Client: The target is a C40 family peptidase from Eubacteriales: MPYQWGASGPDKFDCSGFTQYVFKHSVGVSIPRVSREQANFGSAISMGNYAPGDLVYFDTDGDGTTNHVGIYVGNSKFIHCSGTQTNPNKVKVDNLTSSYWSKVLLGARRFV

The starting nanobody, numbered sequentially, is: EVQLVESGGGLVQAGGSLRLSCVASGITDDMFFQAWYRQPPGNERDWVATIFLGRTNYADSVKGRFTVSRDNAKNTLYLQMNSLEPEDTATYYCWDLPNNIWGQGTLVTVSS

Computed backbone of the complex, before any changes:
């Protein structure tokens, strides 16, 4: 087996490491490492006005601050990494209009 | 359940061209991020090119000579390689980030 991509950096992608990797390798843009700083980077996007490639950010802890990020990919879907101790590189596609994600969504940012 | 198969490698003289293909099979609905990597003999795997939501980006060493593209109808990722140099000799792999799946690789040998 060739050396796995995720092992050349941190042992796992967390949510903000995943977005950082994607933006760097897709459009050559370096965004902040920490999710809450990503949520303040680039241009603010008004609610519902998302375009593919926008960063979406969330408050999944209920403390009013960003702790999770993903990338909007169209059709109300976003891609994100939910890394855990048991599945540290779990990439998922979820829907922004689902009951859970719509409740925790804080906003979106556009970097290009 | 998703599989990637590269083809199109071979022996070519310096200055020549090759077109690599990467055919995806299985459930391909979420192939938003695909990339080409290459592994020169005795070296680690290096990023070559990325396609993300229709946007392309390239490593500096191949910019202007290589073109990545995708035919969605055929579920096929292409790498057109022009003006090949001996330093381009490597096994070329395609990668689908959302599924974290690599192809088996196709060998490209560029002779002087």
């Amino acid at each position: 087996m060739p050396y796995q991509w995720g092992a050349s950096g941190p042992d796992k992608f967390d949510c903000s490491g995943f977005t950082q990797y994607v933006f760097k390798h897709s459009v050559g843009v370096s965004i902040p490492r920490v999710s809450r700083e990503q949520a303040n980077f680039g241009s603010a996007i008004s609610m519902g006005n998302y375009a593919p490639g926008d960063l979406v950010y969330f408050d999944t802890d209920g403390d009013g601050t960003t702790n999770h990020v993903g990338i909007y990919v169209g059709n109300s879907k976003f891609i994100h990494c939910s890394g855990t101790q048991t599945n540290p590189n779990k990439v998922k596609v979820d829907n922004l209009t689902s009951s859970y994600w719509s409740k925790v969504l804080l906003g979106a940012r556009r970097f290009v | 359940e998703v599989q990637l198969v590269e083809s199109g490698g071979g022996l070519v003289q310096a200055g020549g061209s090759l077109r690599l293909s990467c055919v995806a099979s299985g459930i391909t609905d979420d192939m938003f991020f695909q990339a080409w990597y290459r592994q020169p003999p005795g070296n680690e795997r290096d990023w070559v090119a990325t396609i993300f939501l229709g946007r392309t980006n390239y490593a500096d060493s191949v910019k202007g000579r290589f073109t990545v593209s995708r035919d969605n109808a055929k579920n096929t990722l292409y790498l057109q390689m022009n003006s090949l140099e001996p330093e381009d000799t490597a096994t070329y792999y395609c990668w689908d980030l959302p599924n974290n799946i690599w192809g088996q690789g196709t060998l490209v040998t560029v002779s002087s």

Consultant: Every structure and binding outcome here is computed rather than measured.

Client: Is binding better after mutating the binder's phenylalanine 33 to alanine, or not?

Consultant: It's predicted to be worse. In CDR1, Phe33 packs against Tyr21 and Val22 on a target helix. Alanine yields no reliable pose, suggesting that this patch needs a large side chain.

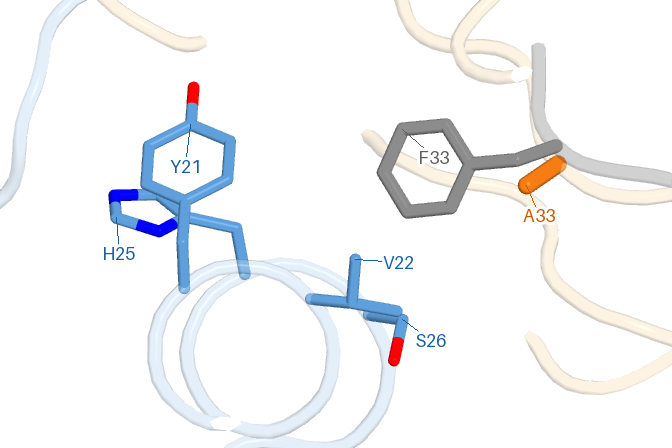
Phenylalanine 33 to alanine near target Tyr21 and Val22, with the old side chain gray, the new orange and target residues blue. In every panel, a dashed line is a polar contact in that particular model; a bond that most other predictions lack is treated as absent in the text.

Client: After proline 98 to phenylalanine, does the binder bind more or less avidly?

Consultant: Apparently neither; predicted binding is unchanged. This CDR3 residue trades target Ile79 for Val91, Lys92 and Val93, seemingly an even exchange. The parent stays.

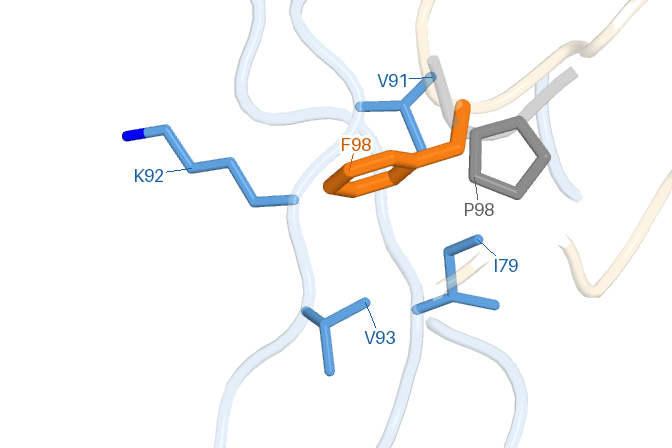
Proline 98 to phenylalanine, with target Ile79, Val91, Lys92 and Val93.

Client: Is phenylalanine 32 to glycine something I'd regret ordering?

Consultant: Probably; modelled binding gets worse. The CDR1 ring covers target Val73 and Val93, while glycine holds nothing. The pose shifts and binder Asp30 loses its salt bridge to target Lys77, so the ring may anchor this loop.

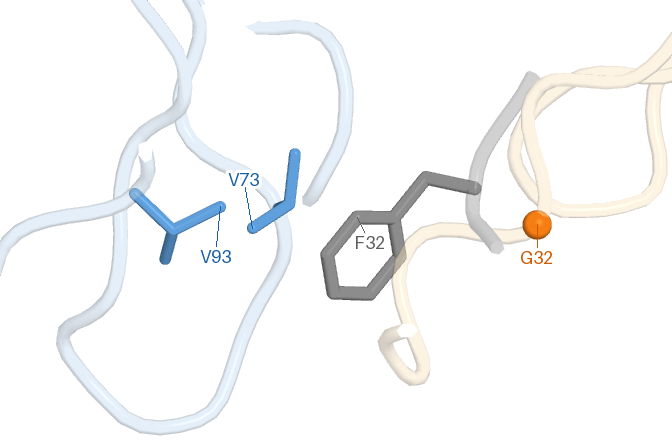
Phenylalanine 32 to glycine, with target Val73 and Val93.

Client: Does the phenylalanine 52 to tyrosine variant bind less or more avidly than the parent?

Consultant: About equally, by prediction. Phe52 in CDR2 sits against target Val22, Ser26 and Ile71. Tyrosine meets Val27, Gly53 and Val112 instead, in a shifted pose, perhaps because its hydroxyl fits the original site poorly. We keep the parent.

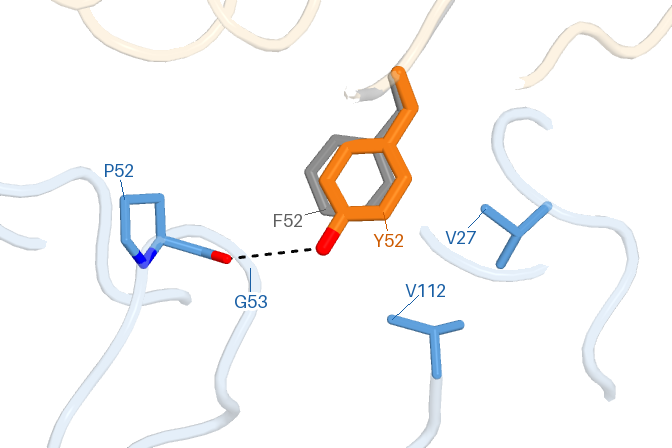
Phenylalanine 52 to tyrosine near target Val27, Gly53 and Val112, with the old binder laid onto the new pose.

Client: Do phenylalanine 32 to tyrosine and leucine 97 to phenylalanine together push affinity up or down?

Consultant: Down, in the prediction. Tyr32 keeps target Val73 but loses Val93, while Phe97 in CDR3 keeps target Phe18 and adds Val91. This variant alone can't assign the blame.

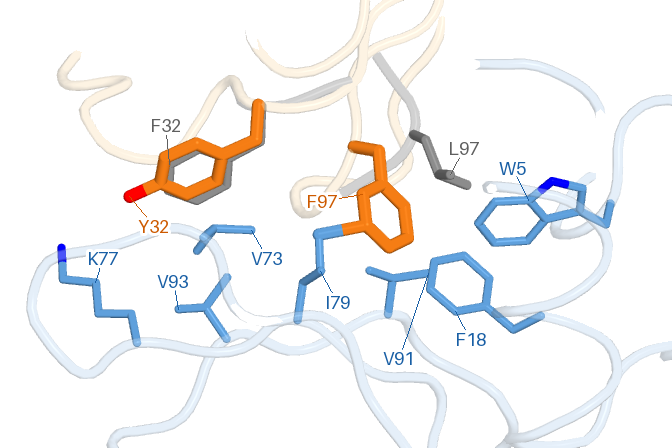
Phenylalanine 32 to tyrosine and leucine 97 to phenylalanine, with target Phe18, Val73, Val91 and Val93.

Client: Is binding better with leucine 97 to phenylalanine plus proline 98 to glutamine?

Consultant: No, it's predicted to be about the same. Phe97 only grazes target Phe18, and Gln98 has no stable partner. A new hydrogen bond from binder Asn100 to the target's Val91 backbone may compensate. The parent stands.

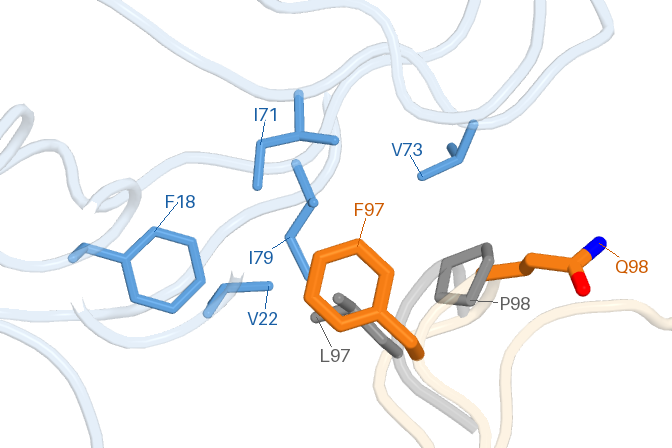
Leucine 97 to phenylalanine and proline 98 to glutamine near target Phe18 and Ile79, with the old binder laid onto the new pose.

Client: With proline 98 to glutamine alone, is binding more or less avid?

Consultant: More avid, the prediction suggests, so this becomes the parent. Gln98 rests on target Ile79 as proline does, and binder Asp30 loses its contacts, so the contacts don't explain the gain. The comparison does suggest that Phe97 cancels the benefit in the previous variant.

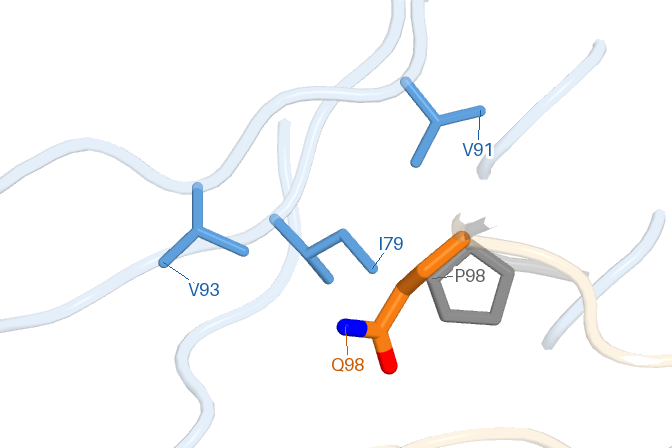
Proline 98 to glutamine, with target Ile79, Val91 and Val93.

Client: Would I regret ordering phenylalanine 32 to leucine with threonine 50 to tyrosine?

Consultant: Probably; predicted binding is far worse, with no dependable pose. Phe32 covers target Val73 and Val93, and Thr50 in CDR2 hydrogen-bonds to the target's His25 backbone. Leucine may cover too little, or tyrosine may crowd the helix; I can't separate them.

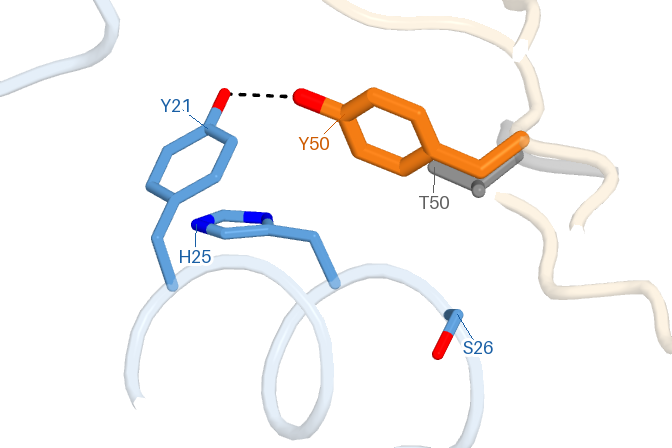
Threonine 50 to tyrosine, one of the two mutations, with target Tyr21, His25 and Ser26.

Client: How avidly does the phenylalanine 52 to valine variant bind, compared with the parent?

Consultant: Much less avidly, by prediction, and no convincing pose emerges. Valine is hydrophobic but presumably too short to span target Val22, Ser26 and Ile71 as the ring does.

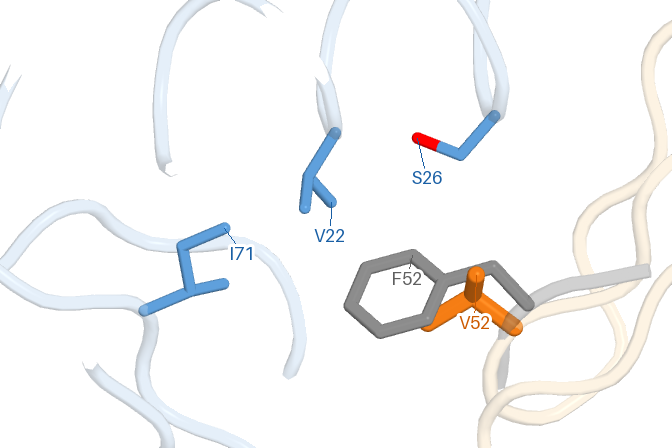
Phenylalanine 52 to valine, with target Val22, Ser26 and Ile71.

Client: I'd welcome your opinion on whether phenylalanine 32 to tyrosine alone pushes affinity up or down.

Consultant: Up, as modelled, and we carry it forward. Tyr32 keeps both target Val73 and Val93, with no new hydrogen bond to explain the gain. That casts suspicion on Phe97 in their earlier pairing, although the parent now also has Gln98.

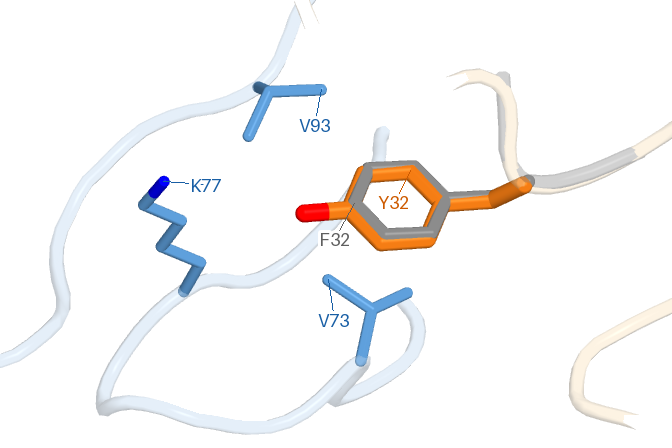
Phenylalanine 32 to tyrosine, with target Val73, Lys77 and Val93.

Client: Is binding better after asparagine 57 to aspartate, or not?

Consultant: It's predicted to be far worse. Asn57 in CDR2 lies against target His25 and Ser26, whereas aspartate merely brushes them, along with Lys24 and Gly28. The end of a helix typically exposes backbone carbonyls, which may suit an amide but repel a carboxylate.

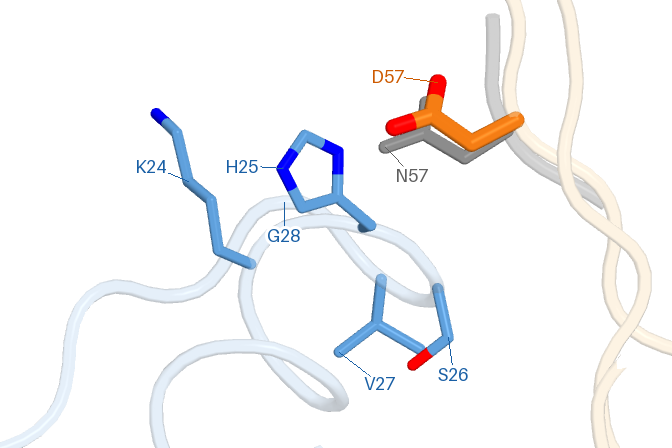
Asparagine 57 to aspartate, with target Lys24, His25, Ser26 and Gly28.

Client: After glutamine 34 to leucine, is binding more or less avid?

Consultant: More avid, in the model, making this the new parent. Neither side chain at this CDR1 position steadily touches the target. However, binder Asp30 regains its salt bridge to target Lys77, and binder Leu97 adds target Tyr21 and Val91. Leucine may help position the loops from within.

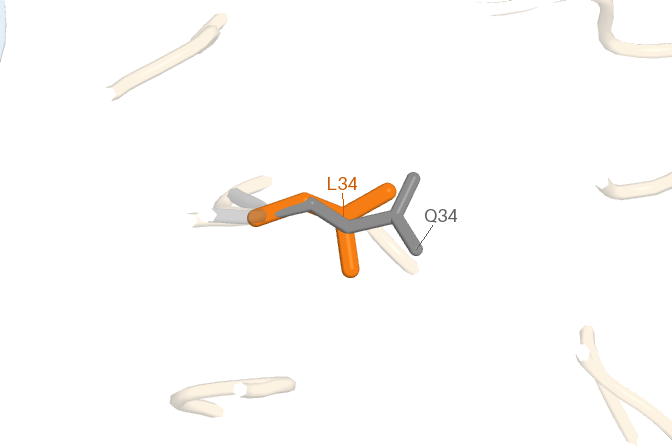
Glutamine 34 to leucine, with no target residue close enough to draw.

Client: Would I regret threonine 50 to valine combined with phenylalanine 52 to tyrosine?

Consultant: Probably; computed binding falls sharply. Val50 can't make threonine's hydrogen bond and hardly reaches target His25 and Ser26. Tyr52 leaves target Val22, Ile71 and Val73, keeping Ser26 and adding Val27, and the pose moves. Tyr52 is tolerated in the starting design, but this different parent prevents blaming valine alone.

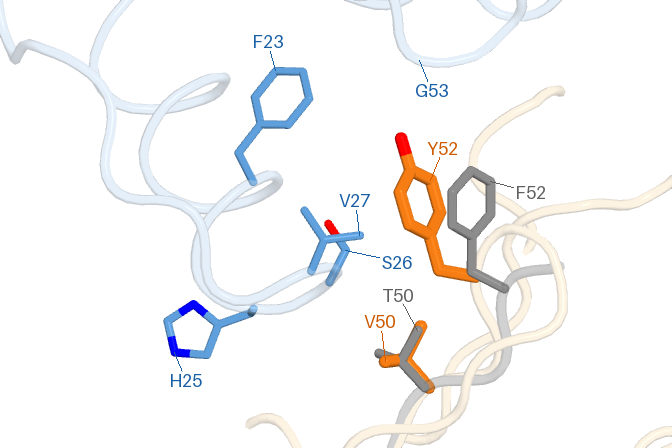
Threonine 50 to valine and phenylalanine 52 to tyrosine near target His25, Ser26 and Val27, with the old binder laid onto the new pose.

Client: Does the leucine 53 to tryptophan variant bind less or more avidly than the parent?

Consultant: Far less avidly, it's predicted. Leu53 in CDR2 touches target Pro52 and Val73, and tryptophan keeps only Pro52. Binder Phe33 also loses target Tyr21, and the salt bridge goes, so the bulky ring may be prying the surfaces apart.

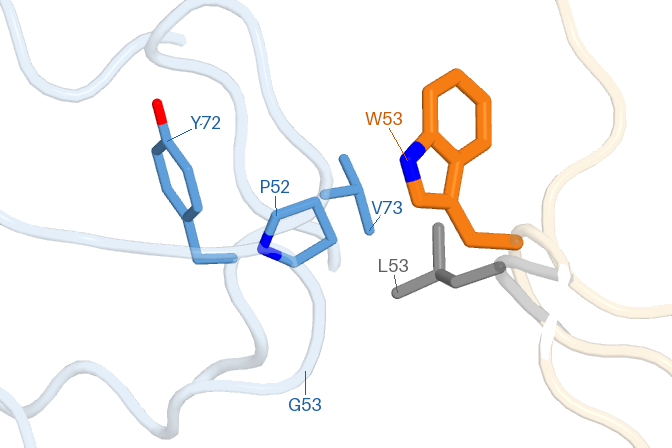
Leucine 53 to tryptophan, with target Pro52 and Val73.

Client: Does phenylalanine 33 to tyrosine push affinity up or down?

Consultant: Neither, it seems from the prediction, so the parent stays. Either ring covers target Tyr21 and Val22. Binder Asn57 takes over from Thr50 in hydrogen-bonding to the target's His25 backbone, while binder Gln98 loses target Ile79.

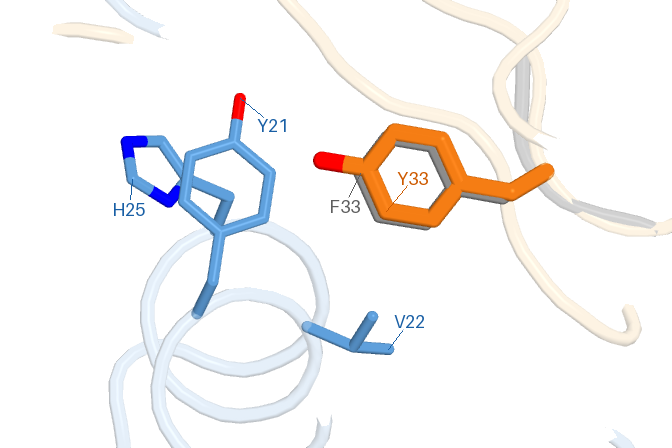
Phenylalanine 33 to tyrosine, with target Tyr21, Val22 and His25.

Client: Is binding better after phenylalanine 52 to lysine?

Consultant: No, it's expected to be far worse, with no credible pose. Phe52 lies against target Val22, Ser26, Ile71 and Val73, a mostly nonpolar site where burying a charge is probably costly.

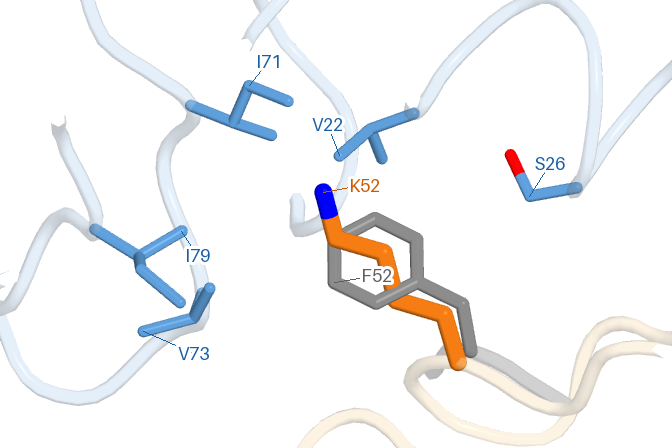
Phenylalanine 52 to lysine near target Val22, Ser26, Ile71 and Val73, with the variant laid onto the earlier design's pose.

Client: After aspartate 30 to glutamate with phenylalanine 33 to tyrosine, is binding more or less avid?

Consultant: More avid, by prediction, and both are kept. Tyr33 retains target Tyr21 and Val22, while Glu30 in CDR1 gives up aspartate's contacts with target Lys77 and Val93. Since Tyr33 alone changes little, Glu30 seems to contribute, perhaps only alongside it. The contacts don't show why.

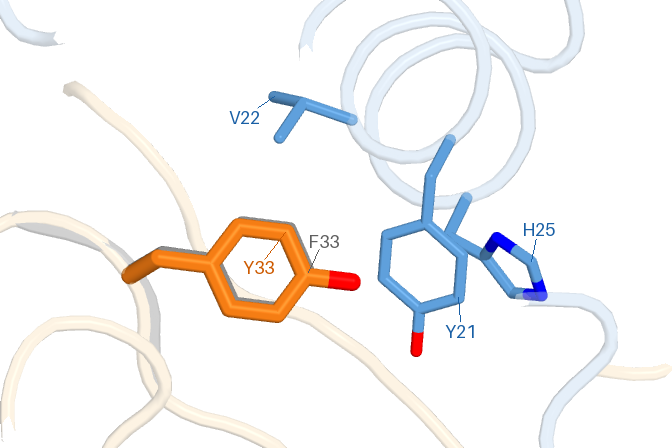
Phenylalanine 33 to tyrosine, one of the two mutations, with target Tyr21, Val22 and His25.

Client: Which design is best overall?

Consultant: That last variant, carrying Glu30, Tyr32, Tyr33, Leu34 and Gln98. It has a confidently modelled interface and is predicted to bind far better than the starting design: EVQLVESGGGLVQAGGSLRLSCVASGITDEMYYLAWYRQPPGNERDWVATIFLGRTNYADSVKGRFTVSRDNAKNTLYLQMNSLEPEDTATYYCWDLQNNIWGQGTLVTVSS

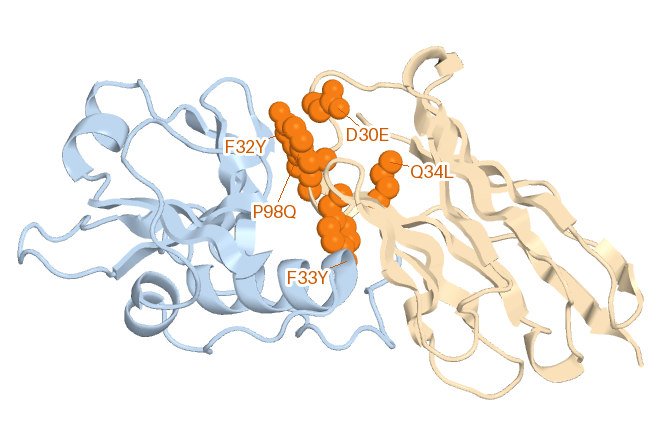
The final complex, with the target pale blue, the binder pale orange and the side chains that differ from the start as orange spheres.

Client: What does this target want from a binder?

Consultant: The predictions favor aromatic rings at three binder positions: tyrosine at 32 over target Val73, Ile79 and Val93; phenylalanine or tyrosine at 33 over target Tyr21 and Val22; and phenylalanine at 52 against target Val22, Ser26 and Ile71.

Around them, they favor keeping the binder's compact, neutral Thr50 and Asn57 by target His25 and Ser26, Leu53 on target Pro52 and Val73, and Leu97 on target Phe18. Binder Gln98 suits target Ile79 and Val91, and Leu34 seems to help indirectly. Binder Tyr37, Trp47, Arg55 and Trp95 also make contact but are untested. The salt bridge to target Lys77 appears dispensable.

The predictions argue against small side chains at binder positions 32, 33 or 52, lysine at 52, aspartate at 57 and tryptophan at 53. Phenylalanine at 97 and replacements for Thr50 also look unfavorable, though they appear only in paired mutations.